Mutations in a nanobody designed against an AAA family ATPase

The target was an AAA family ATPase, or possibly one domain of it: MIIEEVSPGQKALYELATNANGEPELTISVNDQSITVNLAEKEQDVEVLVDISLGEGGTLIEGIGKWYVATIIIPPRTYHMVDTGQVNENGEPIMVPEADHVNPDNIKLCLWGLPEATVPTEGGSL

The starting nanobody, numbered sequentially along its chain, was: EVQLVESGGGLVQAGGSLRLSCVASGITIGTHIMAWYRQPPGNERDWVATIYRGKTDYADSVKGRFTVSRDNAKNTLYLQMNSLEPEDTATYYCWDINNSIWGQGTLVTVSS

This is the structural model for those sequences.
């Protein structure tokens, strides 16, 4: 996983783990709040950006809010070719595409600077 | 291939204004996290401004004087720099955070 710091200041905590299905999950934490994102569920055939923000009253949310905390950039899904075990009329193997598993090494986590006063009950001002 | 090309730098007197441009190819800048950085002579690159989904953030040293914007039709990022000070002298770079790509830079020199 590639980490990029977007702006200066203290950053959210993060943890990359694997769930029971073997899928990578990324947890973003600010104080006593956290959000867990299943990267395999978010992946599409196009680049996907998952925003984590502080909303009204300092609540950690997934989406656009008053203050960006983190942005997870998931690259487009990739495919490999799989032999069907069948042949065409020319005796050539019939191949089909199969989606690759999400590779956590290709995920970019962008971390924004948190509000200077990041105590649990205080919201940042822009 | 992704390319970023900055322009608009030059020599300007203190109190003057400049508009920098960053023309992008191989990406659509409207969907990316885009930033301006500057490198003063003999120093490291410093963050200047970031634009993402129409939200903008600025370093304290430039807030109120600089404005980041973009024109999605021209695939171009802008930095409007007003009330320039000698301390603003630097090479200015645009940065596509999504691809970790930097432009070549454009030099701004502010004379007293």
């Amino acid at each position: 996983m590639i980490i990029e710091e977007v702006s200066p200041g203290q950053k959210a905590l993060y943890e990359l783990a694997t769930n029971a299905n073997g899928e990578p999950e990324l947890t973003i934490s600010v104080n006593d709040q956290s959000i867990t994102v299943n990267l395999a569920e978010k992946e599409q055939d196009v680049e996907v950006l998952v925003d984590i923000s502080l909303g009204e009253g300092g609540t950690l949310i997934e989406g656009i809010g008053k203050w960006y905390v983190a942005t997870i950039i998931i690259p487009p899904r990739t495919y490999h070719m799989v032999d069907t075990g069948q042949v065409n009329e020319n005796g050539e193997p019939i191949m089909v595409p199969e989606a690759d598993h999400v590779n956590p090494d290709n995920i970019k986590l962008c971390l924004w600077g948190l509000p200077e006063a990041t105590v649990p009950t205080e919201g940042g001002s822009l | 291939e992704v390319q970023l090309v900055e322009s608009g730098g030059g020599l300007v007197q203190a109190g003057g204004s400049l508009r920098l441009s960053c023309v992008a190819s191989g990406i659509t800048i409207g969907t990316h996290i885009m930033a301006w950085y500057r490198q003063p002579p003999g120093n490291e690159r410093d963050w200047v401004a970031t634009i993402y989904r129409g939200k903008t953030d600025y370093a304290d040293s430039v807030k109120g004087r600089f404005t980041v914007s973009r024109d999605n039709a021209k695939n171009t990022l802008y930095l409007q720099m007003n009330s320039l000070e000698p301390e603003d002298t630097a090479t200015y770079y645009c940065w596509d955070i999504n691809n970790s790509i930097w432009g070549q830079g454009t030099l701004v020199t502010v004379s007293s």

Nothing was measured: the structures were predicted, and every statement about binding was inferred from them.

The first design carried Tyr52His in CDR2, where the tyrosine had packed against target Leu49, Asp51, Tyr68 and Trp112 and hydrogen-bonded to Asp51. Predicted affinity was much higher, and this became the baseline. Histidine kept the Asp51 bond and the packing on Tyr68 and Trp112, and added a backbone hydrogen bond to Tyr68. Binder Ile33 traded target Cys110 for Leu49. The smaller ring may have settled better in this setting.

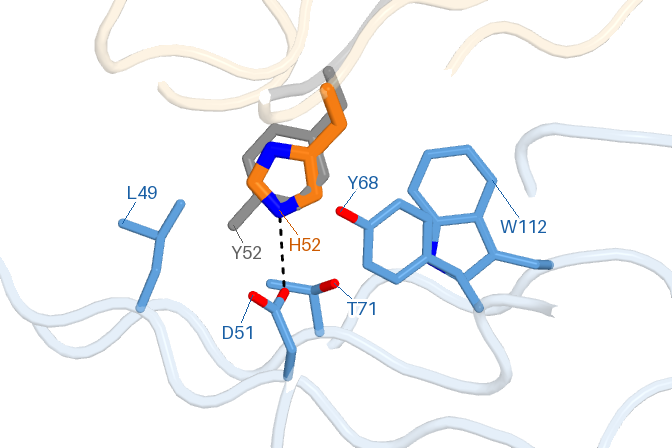
Tyr52His near target Asp51, Tyr68 and Trp112, with the old side chain gray, the new one orange and target residues blue. Dashes in these pictures mark polar contacts in a single prediction; the discussion ignores those that don't recur across predictions.

Asp57Glu lengthened a CDR2 side chain that had only grazed target Ser7. Predicted affinity was essentially unchanged, and the baseline stood. Glutamate brushed Ser7 and target Trp112, probably too lightly to matter.

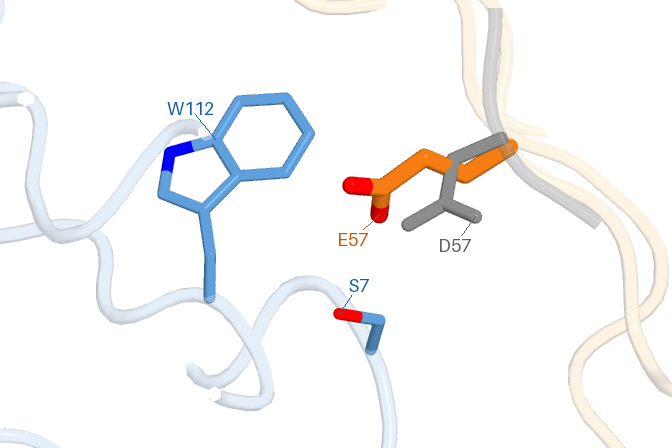
Asp57Glu beside target Ser7 and Trp112.

In CDR3, Asn98Arg replaced a residue that hydrogen-bonded to target Glu47, packed on Ile73 and made a backbone hydrogen bond to Lys108. By the model, this design was less likely to bind, and it was dropped. Arginine formed a salt bridge with Glu47 and kept the other contacts, but binder Ile33 lost target Leu49. The long side chain may have disturbed nearby packing.

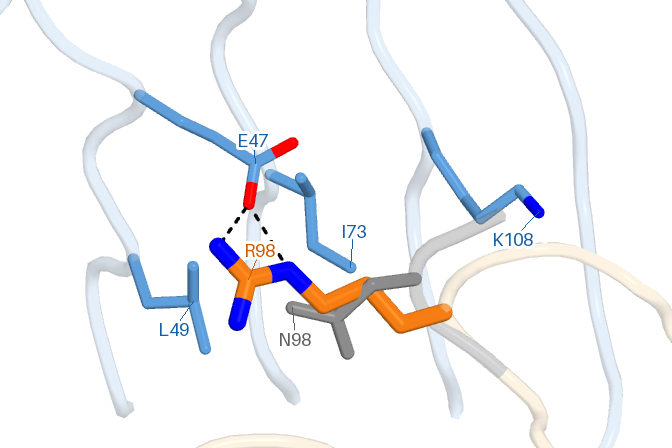
Asn98Arg among target Glu47, Leu49, Ile73 and Lys108.

Arg53His altered the CDR2 residue that formed a salt bridge with target Asp51 and lay against Ile64. Predicted affinity was lower, so arginine stayed. Histidine still reached both partners, but a hydrogen bond from its largely neutral ring was probably a poor substitute for the charge pair.

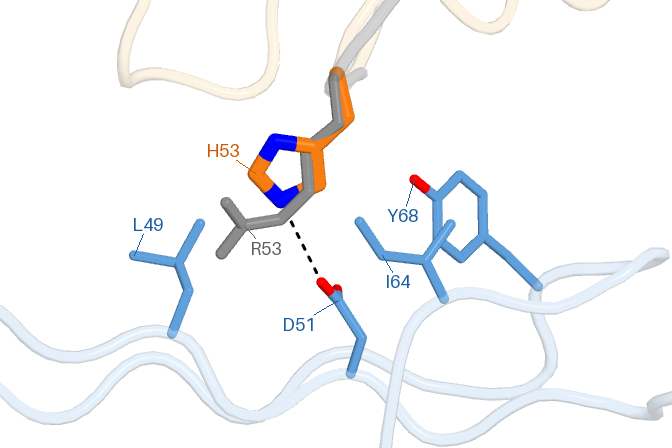
Arg53His near target Asp51 and Ile64.

Ser100Ala removed a CDR3 hydroxyl that, in the baseline, hydrogen-bonded to target Glu4 and Lys108. The model rated the design less likely to bind, and serine was kept. Alanine made only faint contact with Lys108, and the missing hydrogen bonds plausibly accounted for the decline.

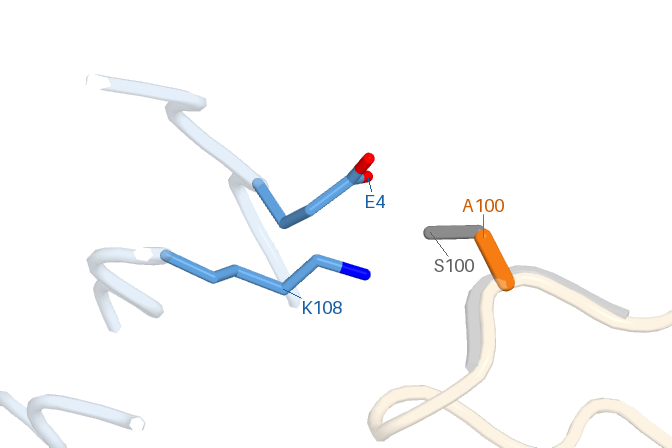
Ser100Ala beside target Glu4 and Lys108.

Arg53Trp + Lys55Arg changed two CDR2 residues. Arg53 had engaged target Asp51 and Ile64, while Lys55 had packed on Tyr68 and hydrogen-bonded to the Lys66 backbone. Predicted affinity was much lower, and neither mutation was retained. Arg55 bonded to the backbone of target Gly65 and Lys66 and packed on Trp67 and Tyr68, but Trp53 kept only Ile64. Binder Thr50 and His52 both lost target Trp112. The broken salt bridge was a plausible cause, although the two effects could not be separated.

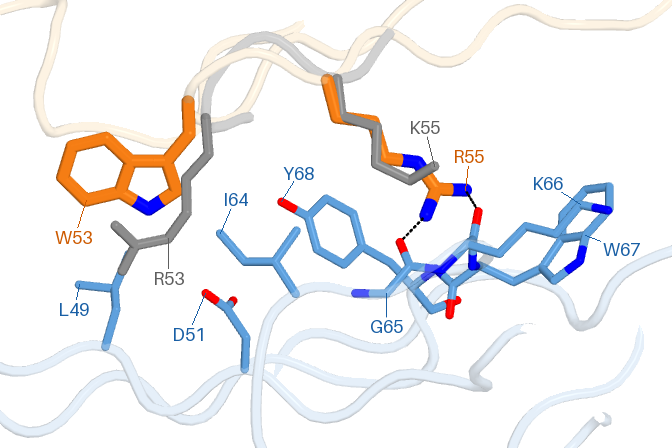
Arg53Trp + Lys55Arg near target Asp51, Ile64, Lys66, Trp67 and Tyr68.

His52Thr replaced the ring that bonded to target Asp51 and the Tyr68 backbone and packed on Tyr68 and Trp112. The design was far less likely to bind, by the model, and was discarded. Threonine retained only the packing on Tyr68, and binder Arg53 lost target Ile64. It was probably too short to span the site.

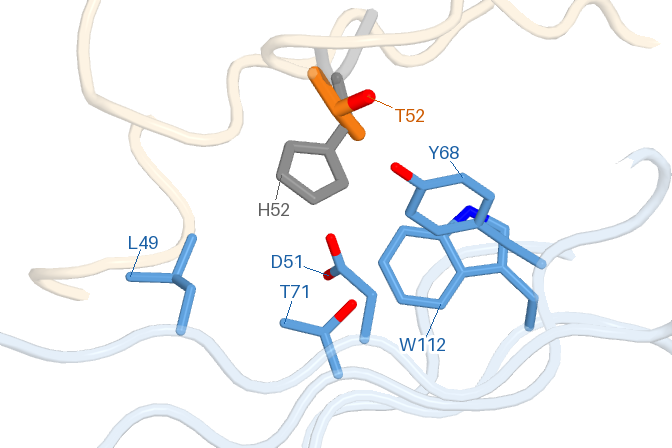
His52Thr near target Asp51, Tyr68 and Trp112.

In CDR1, Ile33Leu exchanged a residue resting on target Leu49, Thr71 and Trp112 for its isomer. Predicted affinity came out lower, leaving the baseline in place. Leucine touched target Cys110 and Trp112, while binder Thr50, His52 and Asn98 lost their packing on target Val6, Trp112 and Ile73, respectively. Shape evidently mattered here as well as hydrophobicity.

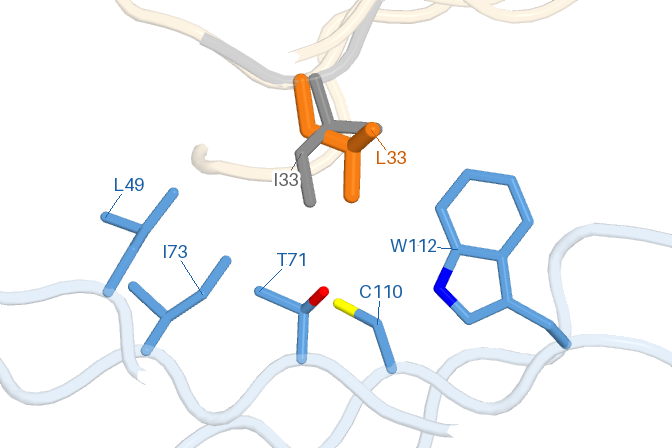
Ile33Leu among target Leu49, Thr71, Cys110 and Trp112.

Ile33Ser put a small polar residue at the same position, where isoleucine met target Leu49, Thr71 and Trp112. The model judged binding far less likely, and isoleucine remained. No reliable binding arrangement emerged, so new contacts could not be assigned. Serine presumably left this largely nonpolar patch unfilled.

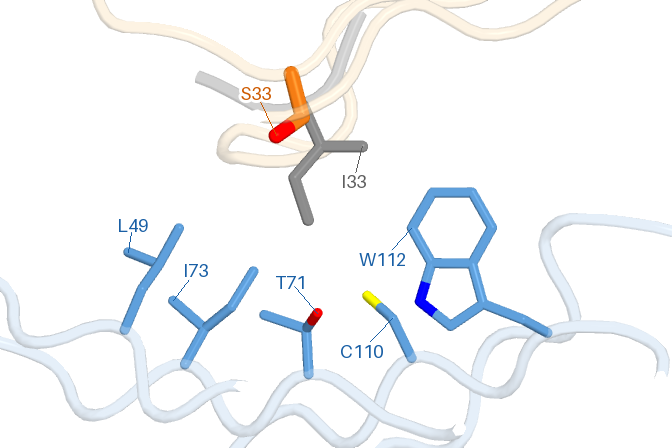
Ile33Ser shown with target Leu49, Thr71, Cys110 and Trp112.

Asn98Lys returned to the asparagine that contacted target Glu47, Ile73 and Lys108. Predicted affinity was lower, and the mutation was set aside. Lysine kept all three partners and formed a salt bridge with Glu47. Binder Arg53 added packing on target Asp51, and binder Ile33 shifted from target Leu49 to Cys110. As with arginine, the new charge pair apparently did not offset the cost of accommodating a long side chain.

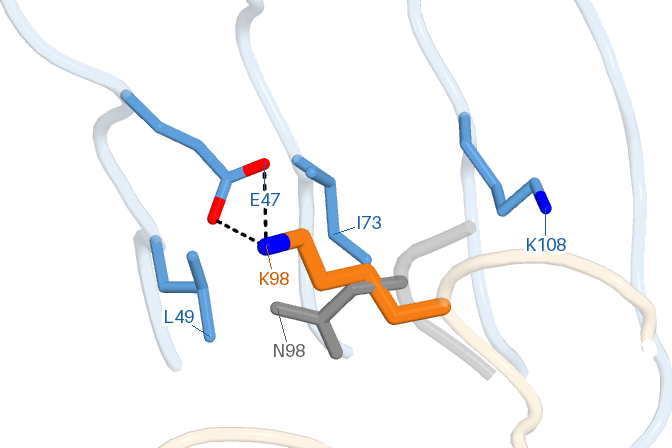
Asn98Lys among target Glu47, Leu49, Ile73 and Lys108.

Lys55Phe + Asn99Ser combined mutations in CDR2 and CDR3. Lys55 had contacted target Tyr68 and the Lys66 backbone, whereas Asn99 had scarcely reached Lys108. With both, predicted affinity was higher, and this design became the baseline. Phe55 packed against target Trp67, Tyr68 and Trp112, while Ser99 remained peripheral. Binder Thr50 gained a hydrogen bond to the target Val6 backbone, binder His52 lost its backbone bond to Tyr68, and binder Ile33 moved from Leu49 to Cys110. Aromatic packing was a plausible explanation, but neither mutation was tested alone.

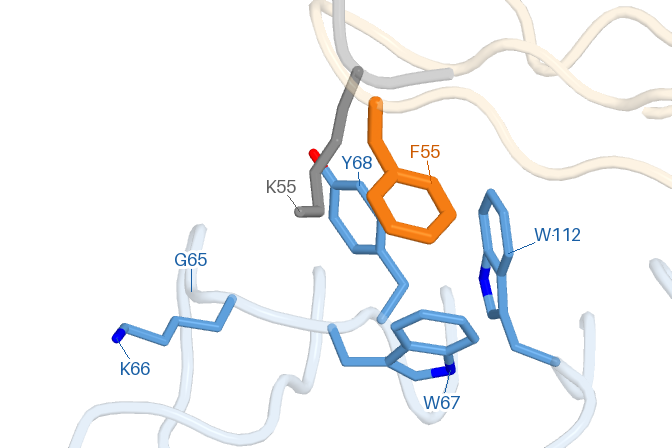
Lys55Phe beside target Trp67, Tyr68 and Trp112.

Ile97Gln made a polar residue of the CDR3 isoleucine that packed on target Val6 and formed a backbone hydrogen bond to Lys108. Binding was much less likely, by the model, and the mutation was rejected. The nanobody docked differently, with glutamine against target Trp67, Tyr68 and Trp112 and bonded to the Tyr68 backbone. Losing the nonpolar contact with Val6 may have destabilized the original arrangement.

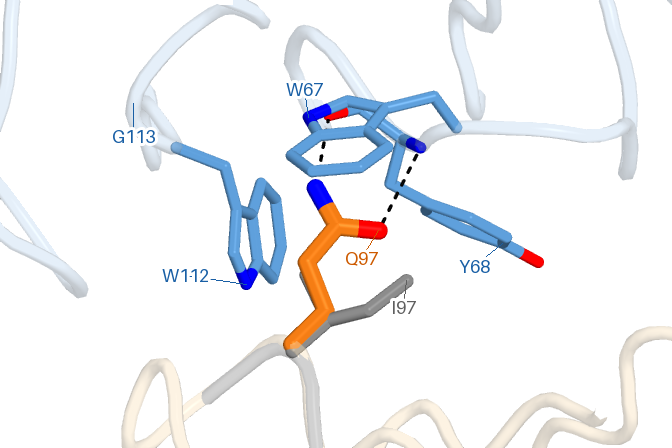
Ile97Gln near target Trp67, Tyr68 and Trp112, with the old binder laid onto the new pose.

His52Tyr restored the starting residue in place of the histidine, which now bonded to target Asp51 and packed on Tyr68 and Trp112. Predicted affinity was about the same, and histidine was kept. Tyrosine held those partners and added target Leu49. Elsewhere, binder Ser100 gained a hydrogen bond and Ile33 and Ile97 gained packing, while Thr50 and Asn98 each lost a hydrogen bond. Histidine's earlier advantage thus seemed to depend on the surrounding sequence, for reasons the contacts did not settle.

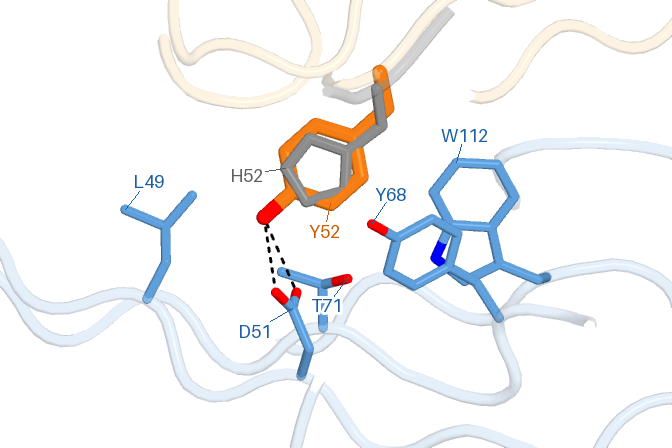
His52Tyr near target Leu49, Asp51, Tyr68 and Trp112.

Asn98Val removed the amide that bonded to target Glu47, from a residue also touching Ile73 and Lys108. The model found binding about equally likely, so the baseline did not change. Valine packed on target Leu49 and Ile73 and kept the backbone bond to Lys108. Binder His32 took over the bond to Glu47, while at target Val6, binder Ile33 gained packing and Thr50 lost its hydrogen bond. A compact side chain appeared sufficient, whether polar or not.

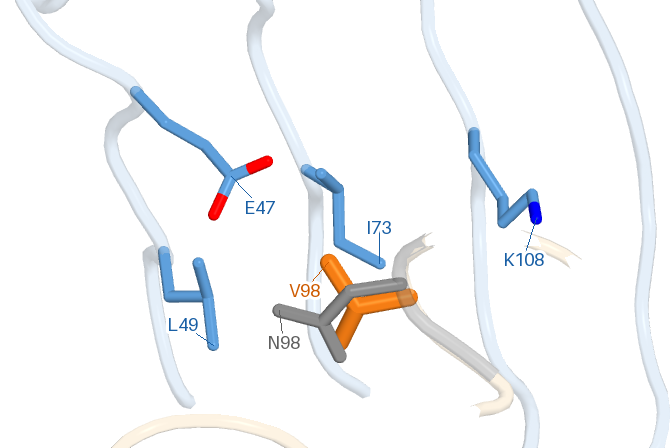
Asn98Val among target Glu47, Leu49, Ile73 and Lys108.

Arg53Val + Trp95Ala shortened the CDR2 arginine that engaged target Asp51 and Ile64, and the CDR3 tryptophan that lay on Glu4. Predicted affinity was far lower, and both mutations were dropped. Val53 kept Ile64 and made a backbone bond to target Tyr68, but the salt bridge was gone, and Ala95 had no consistent contact. Either loss, or both, could have been responsible.

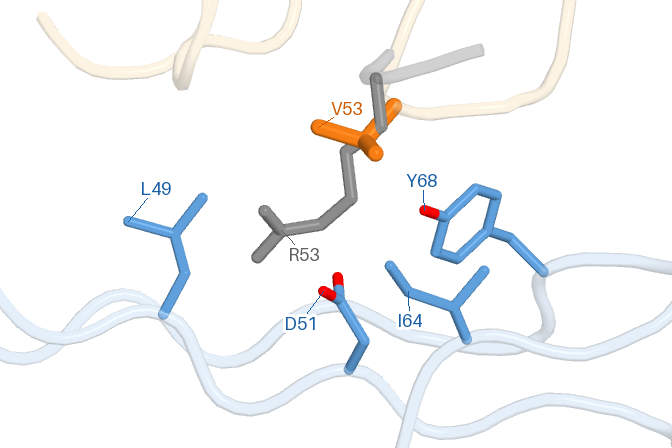
Arg53Val near target Asp51, Ile64 and Tyr68.

Thr50Val swapped a hydroxyl for a methyl in the CDR2 residue that packed on target Val6 and Trp112 and bonded to the Val6 backbone. This design was more likely to bind, by the model, and became the baseline. Valine gave up the hydrogen bond but kept both packing partners, and binder Ile33 also reached Val6. A nonpolar side chain of similar shape probably suited these hydrophobic neighbors better.

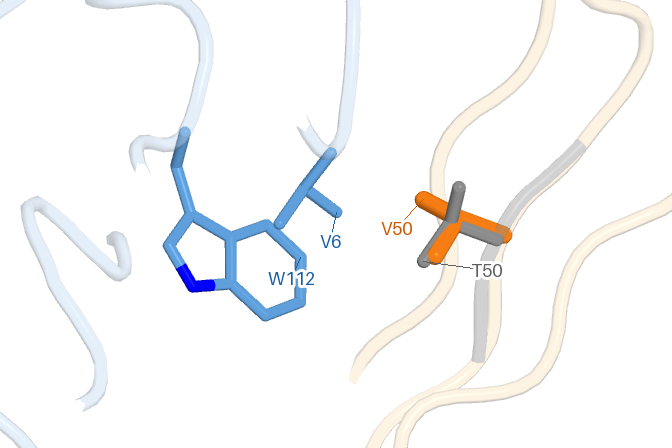
Thr50Val beside target Val6 and Trp112.

The best design overall was Thr50Val + Tyr52His + Lys55Phe + Asn99Ser, with a confidently modelled interface and much higher predicted affinity than the start: EVQLVESGGGLVQAGGSLRLSCVASGITIGTHIMAWYRQPPGNERDWVAVIHRGFTDYADSVKGRFTVSRDNAKNTLYLQMNSLEPEDTATYYCWDINSSIWGQGTLVTVSS

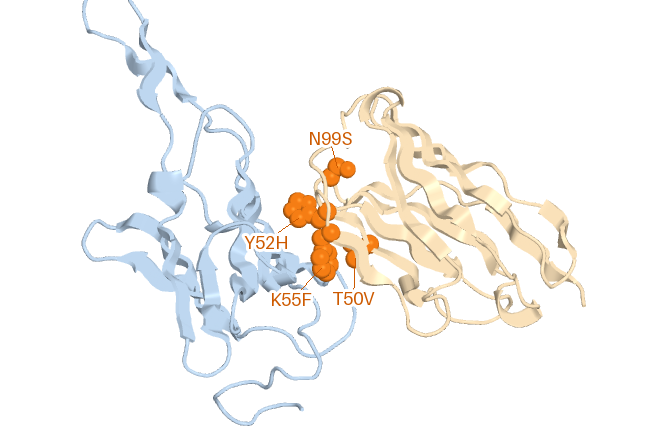
The final complex, with the target pale blue, the binder pale orange and side chains that differ from the start as orange spheres.

Overall, the predictions favored nonpolar binder residues around target Val6 and Trp112, namely Ile33, Val50 and Ile97. Phe55 suited the target's aromatic Trp67, Tyr68 and Trp112, although it was tested only alongside Ser99. Target Asp51 was best served by a positively charged Arg53 together with a hydrogen-bonding ring, histidine or tyrosine, at binder position 52. In CDR3, the model preferred a compact residue at 98 and the Ser100 hydroxyl near target Lys108. Binder Trp47 on target Ser7 and Pro8, and Trp95 on Glu4, completed the interface but were never varied alone. The predictions argued against polar replacements at binder positions 33 and 97, leucine at 33, a short side chain at 52, loss of the charge at 53, and long basic residues at 98, even when these formed a salt bridge.